# Designing a minibinder against a Micrococcaceae short subunit dehydrogenase

Target, possibly a single domain of the enzyme: MTTIALIGAGRGLGAAVARRFGREGFNLALISRSQERVDAFAEELNAEGFTAKGFQANVRDTRSLTEALDKAVQELDPSRS

Starting minibinder, 94 residues: MSRRKFRIFFRFFPEEDEEKLERAIEEFKEAIKKELKDEVEEVEIEDDGNSYFLYIEPSEEVQEDEEKMVDVLERSQKLKKKYVPFPNILGVEE

Structure prediction before any mutation:
Amino acid sequence: MTTIALIGAGRGLGAAVARRFGREGFNLALISRSQERVDAFAEELNAEGFTAKGFQANVRDTRSLTEALDKAVQELDPSRS
Amino acid sequence: MSRRKFRIFFRFFPEEDEEKLERAIEEFKEAIKKELKDEVEEVEIEDDGNSYFLYIEPSEEVQEDEEKMVDVLERSQKLKKKYVPFPNILGVEE
């Protein structure tokens, strides 16, 4: 299982990447400042048959961002834990 | 002047052989520059103390075309698999 993280990307490019890599078997980590927005995006992708999850982070804070990336891997790629 | 800049990133974690990882990442960087040429504006490696990030800034033309952006991302992932046989996190950031 492999995970791709989409950080701050909008529904245009973010959706294109998510669907392309989701079709290849990637788990999708959606990361932004708004938990509500990434949850909604993840729900849409999950309804299409992908494995997606939203994670909130202050994307201007490197530590907050790395913590969100670590959490995404732990939750979406448990073989790495 | 567009402020919708996207970067592709690969995050690598130091393992017991950190020197080998660093050399592999440098070879990967050079492979990206050689194979992607003018589709890539800049490739940078950052060490944040806990991990290494390799950032790829695609050209403005690539970033403006979703199909080209996805293609560059896929080709970058294939090159990573060839040059850096270490676990990583792949991502795209705005």

## The site

The target presents a helix bearing L13, A16, V17, R20 and F21, a strand running from T2 to I7, and a second helical surface around T62, T66 and L69. The starting binder lays its helix 3 against the first helix and pairs its strand 4 with the target strand. Its strands 1 and 3 reach target L69.

All structures and binding outcomes here are computed rather than measured. Each trial edits the baseline, the best design so far.

## Trial 1: L73R/E74Q

For the L73R/E74Q variant, predicted affinity falls sharply. In helix 3, binder L73 rests on target V17 and F21, while binder E74 forms a salt bridge with target R20. The variant cannot be placed reliably. A charge on a hydrophobic patch and a lost ion pair could both contribute.

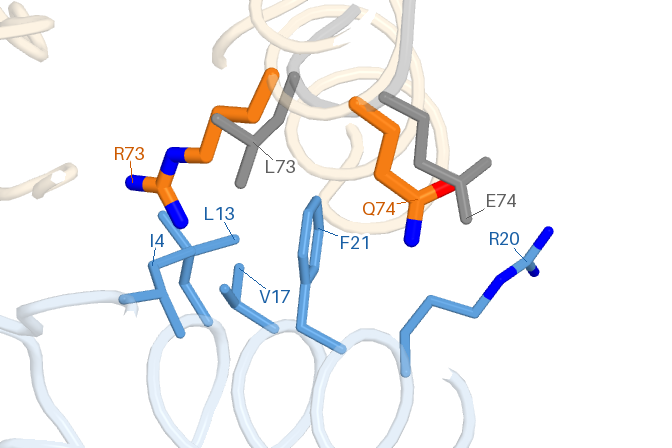
L73R/E74Q laid onto the earlier pose near target V17, R20 and F21, with old side chains gray, new ones orange and target residues blue. Dashes in these pictures mark polar contacts in a single prediction; the text counts only contacts that most of the models share.

## Trial 2: E66Q/V92W

Our model estimates that E66Q/V92W greatly diminishes binding. In helix 3, binder Q66 still touches target L13 but loses the hydrogen bond to its backbone. In strand 4, binder W92 reaches L13 too, but lacks valine's backbone bond to target A5. The large ring may disturb strand pairing.

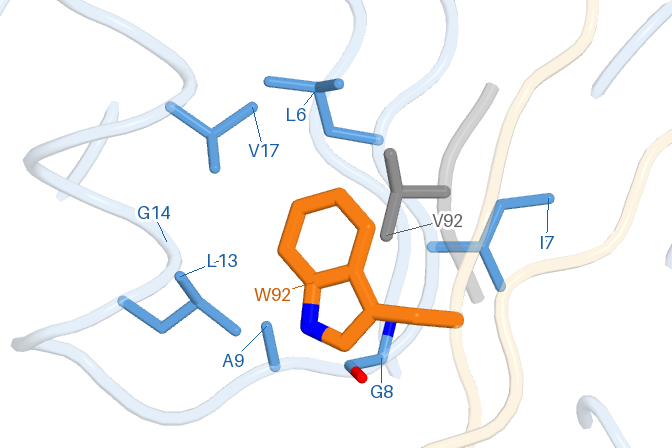
V92W beside target L6, I7 and L13.

## Trial 3: I89F/E93Q

Note: I89F/E93Q is expected to weaken the complex. Both edits lie in strand 4. Binder F89 keeps target L69 and V73 and adds T3 and A5, while binder Q93 stays against target I7. These contacts do not explain the loss: touching more residues need not mean fitting better.

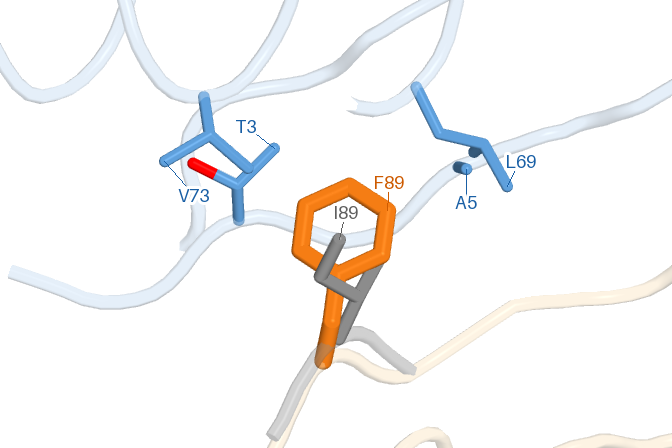
I89F among target T3, A5, L69 and V73.

## Trial 4: M69L/E74Q/N88L

For M69L/E74Q/N88L, modelled affinity drops steeply. Binder L69 retains methionine's contact with target L13, and binder loop position 88 remains peripheral. Binder Q74 offers target R20 a neutral hydrogen bond in place of the salt bridge, and binder E66 loses its bond to the L13 backbone. Weaker polar anchoring of helix 3 may contribute.

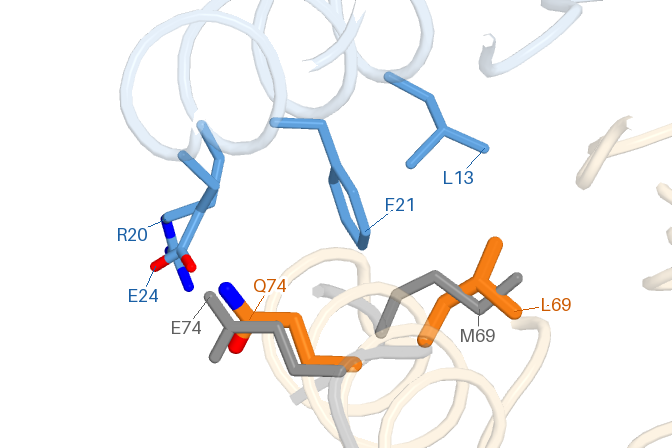
E74Q and M69L near target L13, R20 and F21.

## Trial 5: R11P/D48E

Our model estimates that R11P/D48E boosts binding. In strand 1, binder position 11 trades a salt bridge with target D70 for nonpolar contact with target L69. In a loop, the longer binder E48 hydrogen-bonds to target T62, where aspartate only grazed T66.

The pose shifts, bringing binder F13 and S51 against target T66. Closer engagement of this helix plausibly outweighs the lost contacts, though neither edit is tested alone. Both enter the baseline.

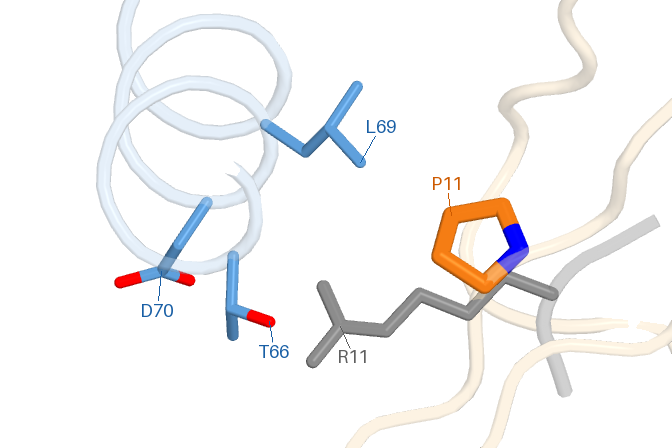
R11P beside target T66, L69 and D70.

## Trial 6: F9P/F53W/I89V

Note: F9P/F53W/I89V is expected to loosen the complex. In strand 1, binder P9 gives up phenylalanine's contacts with target I7 and L69. In strand 3, binder W53 keeps target L65 but leaves T62 and L69. As the pose shifts, binder V89 moves from target T3 and V73 to A5, I7 and L69. Losing the ring at 9 is a plausible cost.

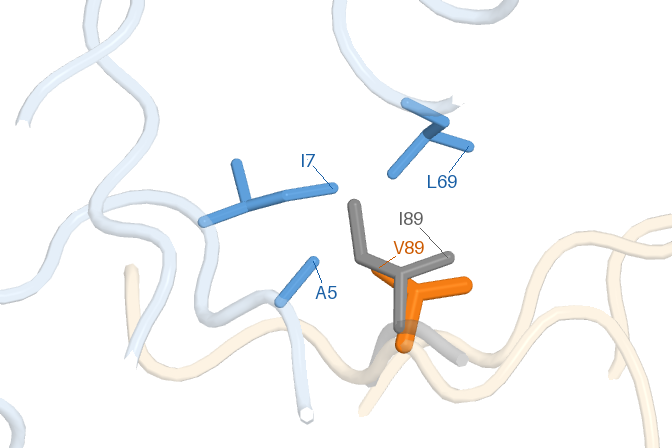
I89V near target A5, I7 and L69, with the old binder laid onto the new pose.

## Trial 7: S51D/E74L

For S51D/E74L, predicted affinity stays about level. The pose shifts, and binder loop position 51 transfers its hydrogen bond from target T66 to T62. Binder E74 has no salt bridge in this baseline, and leucine extends its contact from target F21 to R20 and E24. Gains and losses may cancel, and the baseline stands.

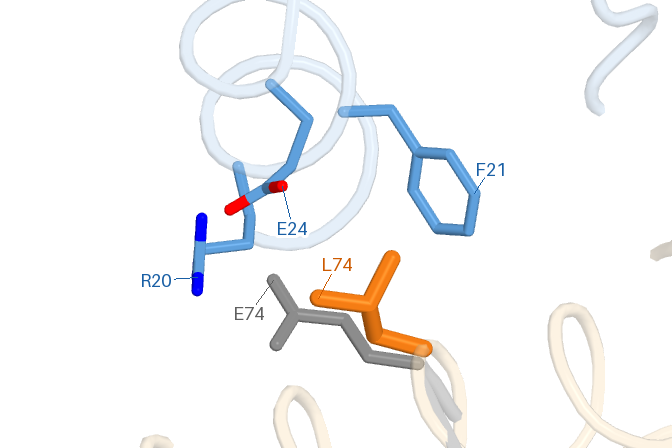
E74L near target R20, F21 and E24, with the old binder laid onto the new pose.

## Trial 8: L73Q/G91P

Our model estimates that L73Q/G91P severely reduces binding, and it finds no dependable pose. Binder Q73 puts a polar amide where leucine covered target V17 and F21. Binder G91 only skims target A5, but proline removes a backbone NH and could distort strand 4.

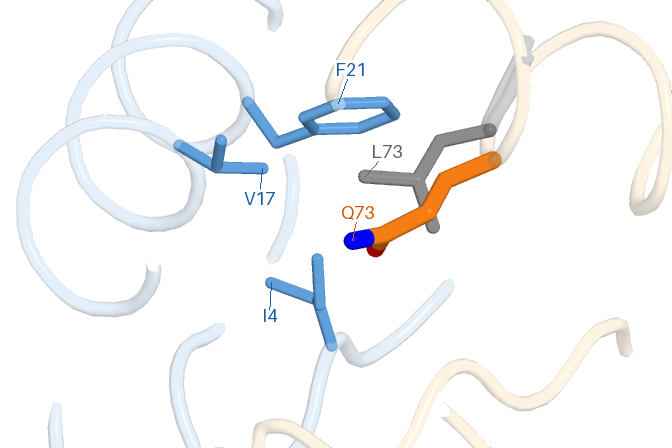
L73Q laid onto the earlier pose near target I4, V17 and F21.

## Trial 9: F13K/E66A/N88Y

Note: F13K/E66A/N88Y is expected to weaken the complex greatly. In the baseline, binder loop residue F13 lies on target T66, L69 and D70, binder E66 touches target L13, and binder N88 hydrogen-bonds to target T3 and D77. With these separate regions changed together, the pose becomes uncertain and the cause cannot be assigned.

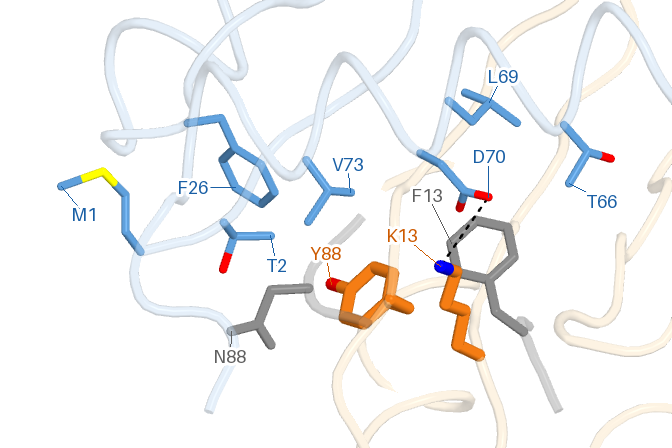
N88Y and F13K with target T2, T66, L69 and D70.

## Trial 10: N50Y/L73Q

For N50Y/L73Q, computed affinity falls far below the baseline. In a shifted pose, binder loop residue Y50 turns a glancing contact into packing on target T62 and a hydrogen bond to R63. Binder Q73, however, hardly reaches target V17 and F21. The loop's gains apparently cannot replace that hydrophobic contact.

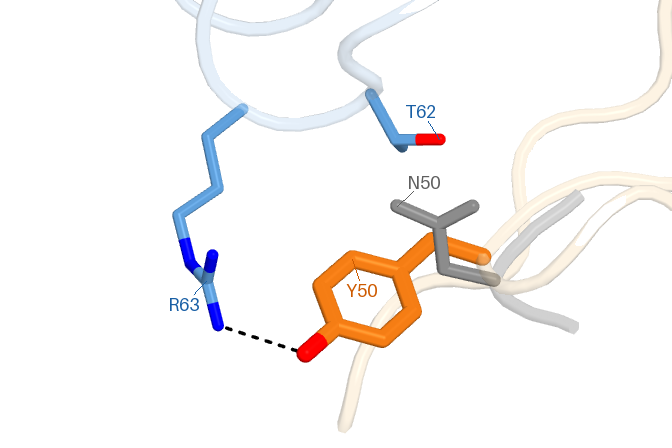
N50Y near target T62 and R63, with the old binder laid onto the new pose.

## Trial 11: E66M/E67R/I89L

Our model estimates that E66M/E67R/I89L substantially diminishes binding. Binder M66 adds target V17, and binder L89 adds target L69. But the charge reversal at binder 67 ends a salt bridge with target R20, and binder L73 slips off V17. Repulsion between arginines may unsettle helix 3.

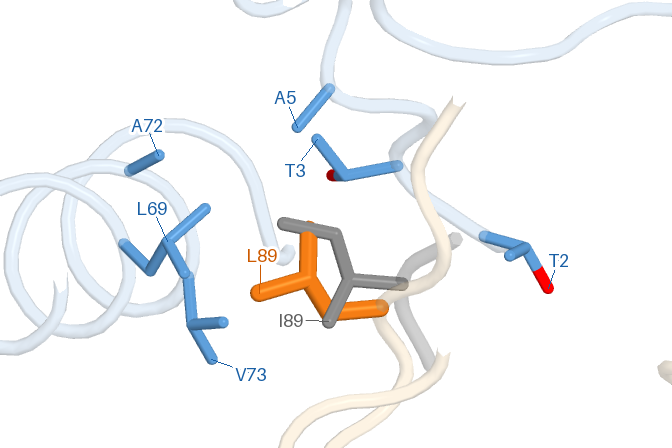
I89L among target T3, L69 and V73.

## Trial 12: N50W/S51H

Note: N50W/S51H is expected to destabilize the complex severely. Binder W50 finds no lasting partner, while binder H51 touches target T62 and loses serine's hydrogen bond to T66. Farther away, binder L73 loses target V17. Two rings in this loop may disturb how the whole binder sits.

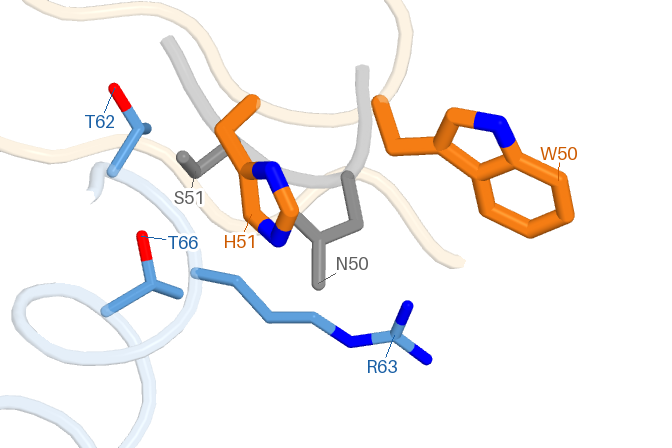
S51H and N50W near target T62, R63 and T66.

## Trial 13: E67D/V70D/P87L

For E67D/V70D/P87L, predicted affinity plunges, and no reliable pose emerges. Binder D67 shortens the acid that paired with target R20, and binder L87 replaces a loop proline resting on target V73. Binder D70 puts a charge where valine met target R20 and F21, which is probably costly beside an aromatic ring.

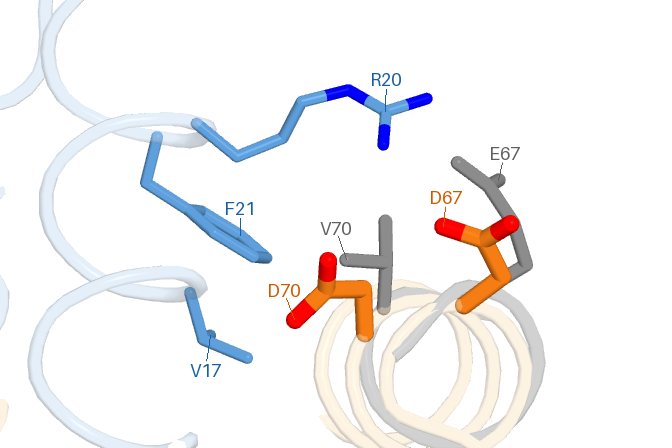
V70D and E67D laid onto the earlier pose near target V17, R20 and F21.

## Trial 14: E66S/E74D

Our model estimates that E66S/E74D reduces binding. Both edits shorten helix 3 side chains, leaving binder S66 scarcely touching target L13 and binder D74 scarcely touching target F21. Position 74 keeps its charge, which suggests that reach matters here: glutamate also supplies carbon atoms for packing.

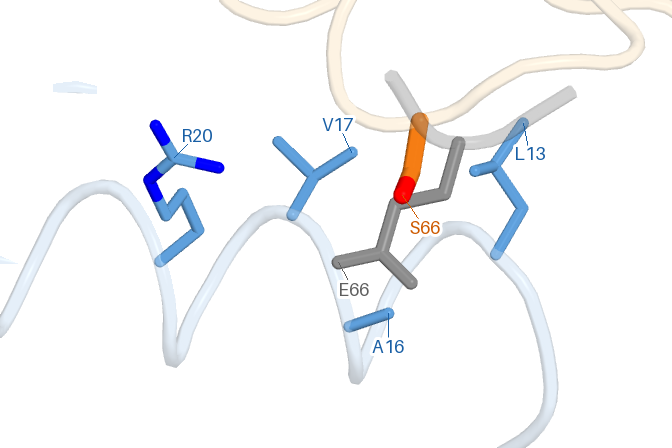
E66S near target L13, A16 and V17.

## Trial 15: I89E/E93W

Note: I89E/E93W is expected to weaken the complex markedly. Binder E89 gives up isoleucine's packing on target T3 and V73. Binder W93 exchanges contact with target I7 for a hydrogen bond to the G8 backbone, and the pose shifts. A carboxylate probably suits the largely nonpolar surroundings of position 89 poorly.

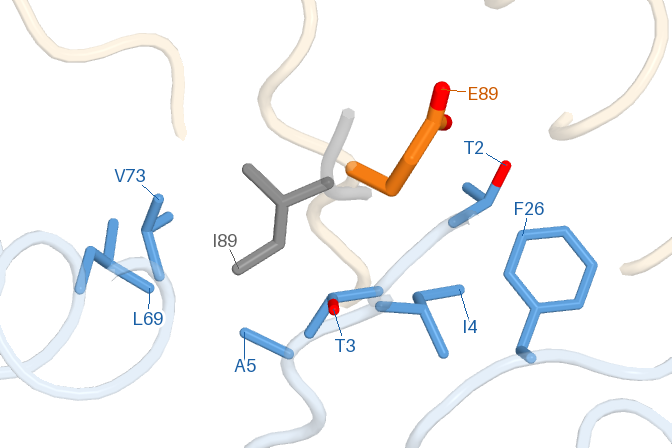
I89E near target T3, I4, A5 and V73.

## Trial 16: M1S/N50D/F53W

For M1S/N50D/F53W, predicted affinity rises sharply. Binder position 1 has no stable target contact before or after. Binder D50 hydrogen-bonds to target T62, where asparagine only brushed R63 and T66. Binder W53 keeps target L65 and trades T62 and L69 for V59, a nonpolar partner suited to its broad ring.

The pose shifts, and binder D71 and E74 now form salt bridges with target R20. F53W also appeared in the unfavorable trial 6, so the credit belongs to the combination. All three edits enter the baseline.

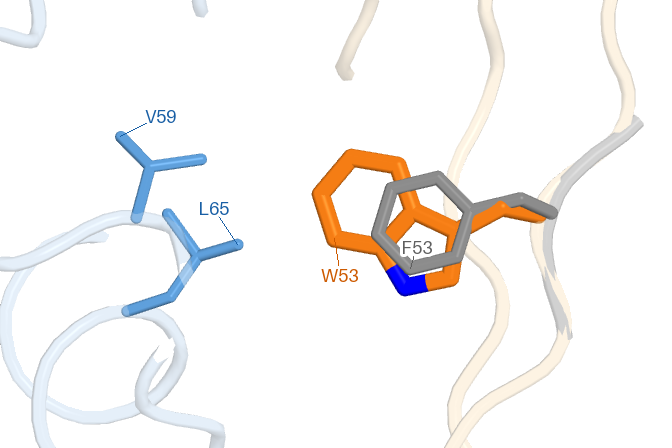
F53W near target V59 and L65, with the old binder laid onto the new pose.

## Trial 17: E74D/I89E

Our model estimates that E74D/I89E lowers binding. Binder D74 keeps the salt bridge with target R20 but stops packing on E24, whose like charge remains close. Binder E89 retains target L69 but loses A5, I7 and L65, and binder W53 leaves target V59. Reduced hydrophobic packing is a likely cause.

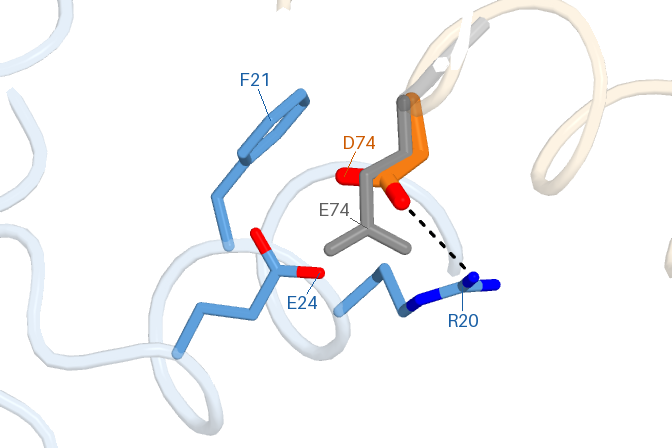
E74D near target R20, F21 and E24.

## Trial 18: D50T/L73M

Note: D50T/L73M is expected to leave the complex essentially unchanged. Binder T50 preserves the hydrogen bond to target T62, suggesting that this contact needs no charge. Binder M73 loses target F21 but stays on V17, as a flexible hydrophobic substitute might. The baseline stays.

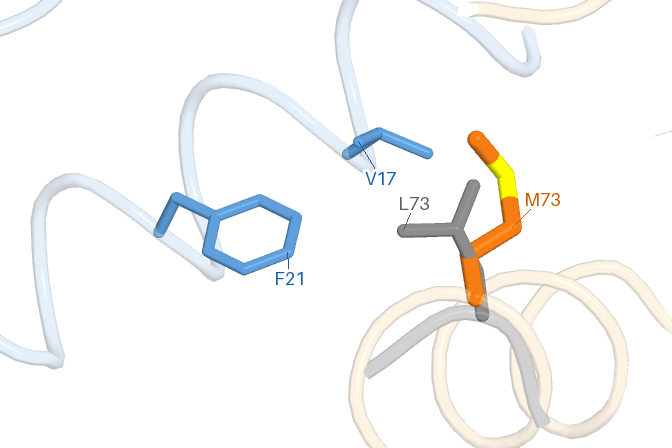
L73M beside target V17 and F21.

## Trial 19: F9M/L73R

For F9M/L73R, modelled affinity falls steeply, with no trustworthy pose. Binder M9 removes the ring that lay on target I7, and binder R73 again brings charge to target V17 and F21. The resemblance to trial 1 points toward arginine, although neither trial isolates it.

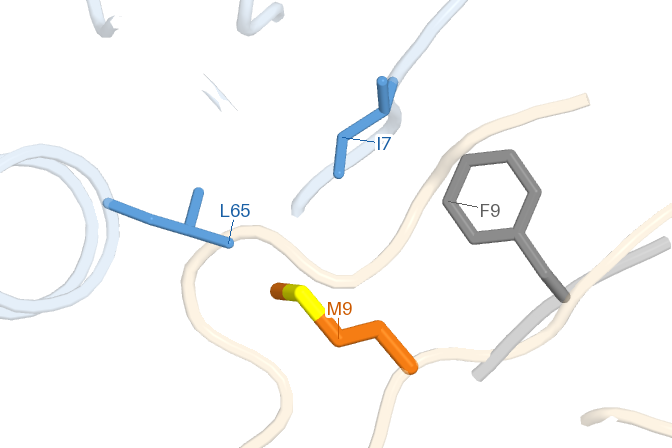
F9M laid onto the earlier pose near target I7 and L65.

## The final design

The best design comes from trial 16 and carries M1S/R11P/D48E/N50D/F53W. Its interface is confidently modelled, and it is predicted to bind far better than the start.

Final sequence: SSRRKFRIFFPFFPEEDEEKLERAIEEFKEAIKKELKDEVEEVEIEDEGDSYWLYIEPSEEVQEDEEKMVDVLERSQKLKKKYVPFPNILGVEE

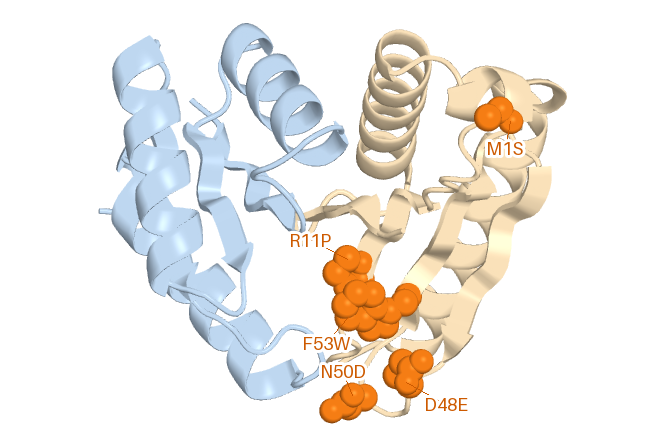
The final complex, with the target pale blue, the binder pale orange and side chains that differ from the start as orange spheres.

## What this target wants

The predictions favor a hydrophobic center on helix 3, with binder M69 on target L13, V70 on A16 and R20, and L73 on V17 and F21. Methionine appears tolerable at 73, whereas every variant with arginine or glutamine there fares far worse. Alongside, they favor acids facing target R20, supplied by binder D71 and E74. Leucine at 74 appears tolerable in an earlier pose, but both variants with the shorter aspartate lose ground.

Along the target strand, they favor backbone pairing through binder N88, L90 and V92, with I89 against target A5, I7, L65 and L69, and F9 on I7. No variant replacing I89 improves on its baseline, even with another hydrophobic residue.

Around target T62, they favor a small hydrogen-bonding residue at binder 50, aspartate or threonine, with aromatic binder F13 and W53 covering target L65 and its neighbors.

Since every trial combines edits, these preferences remain inferences. The predictions argue against charge at binder 70, 73 or 89, arginine facing target R20, large rings at binder 50, 51 or 92, and proline at 9 or 91, although proline at 11 belongs to a favorable pair.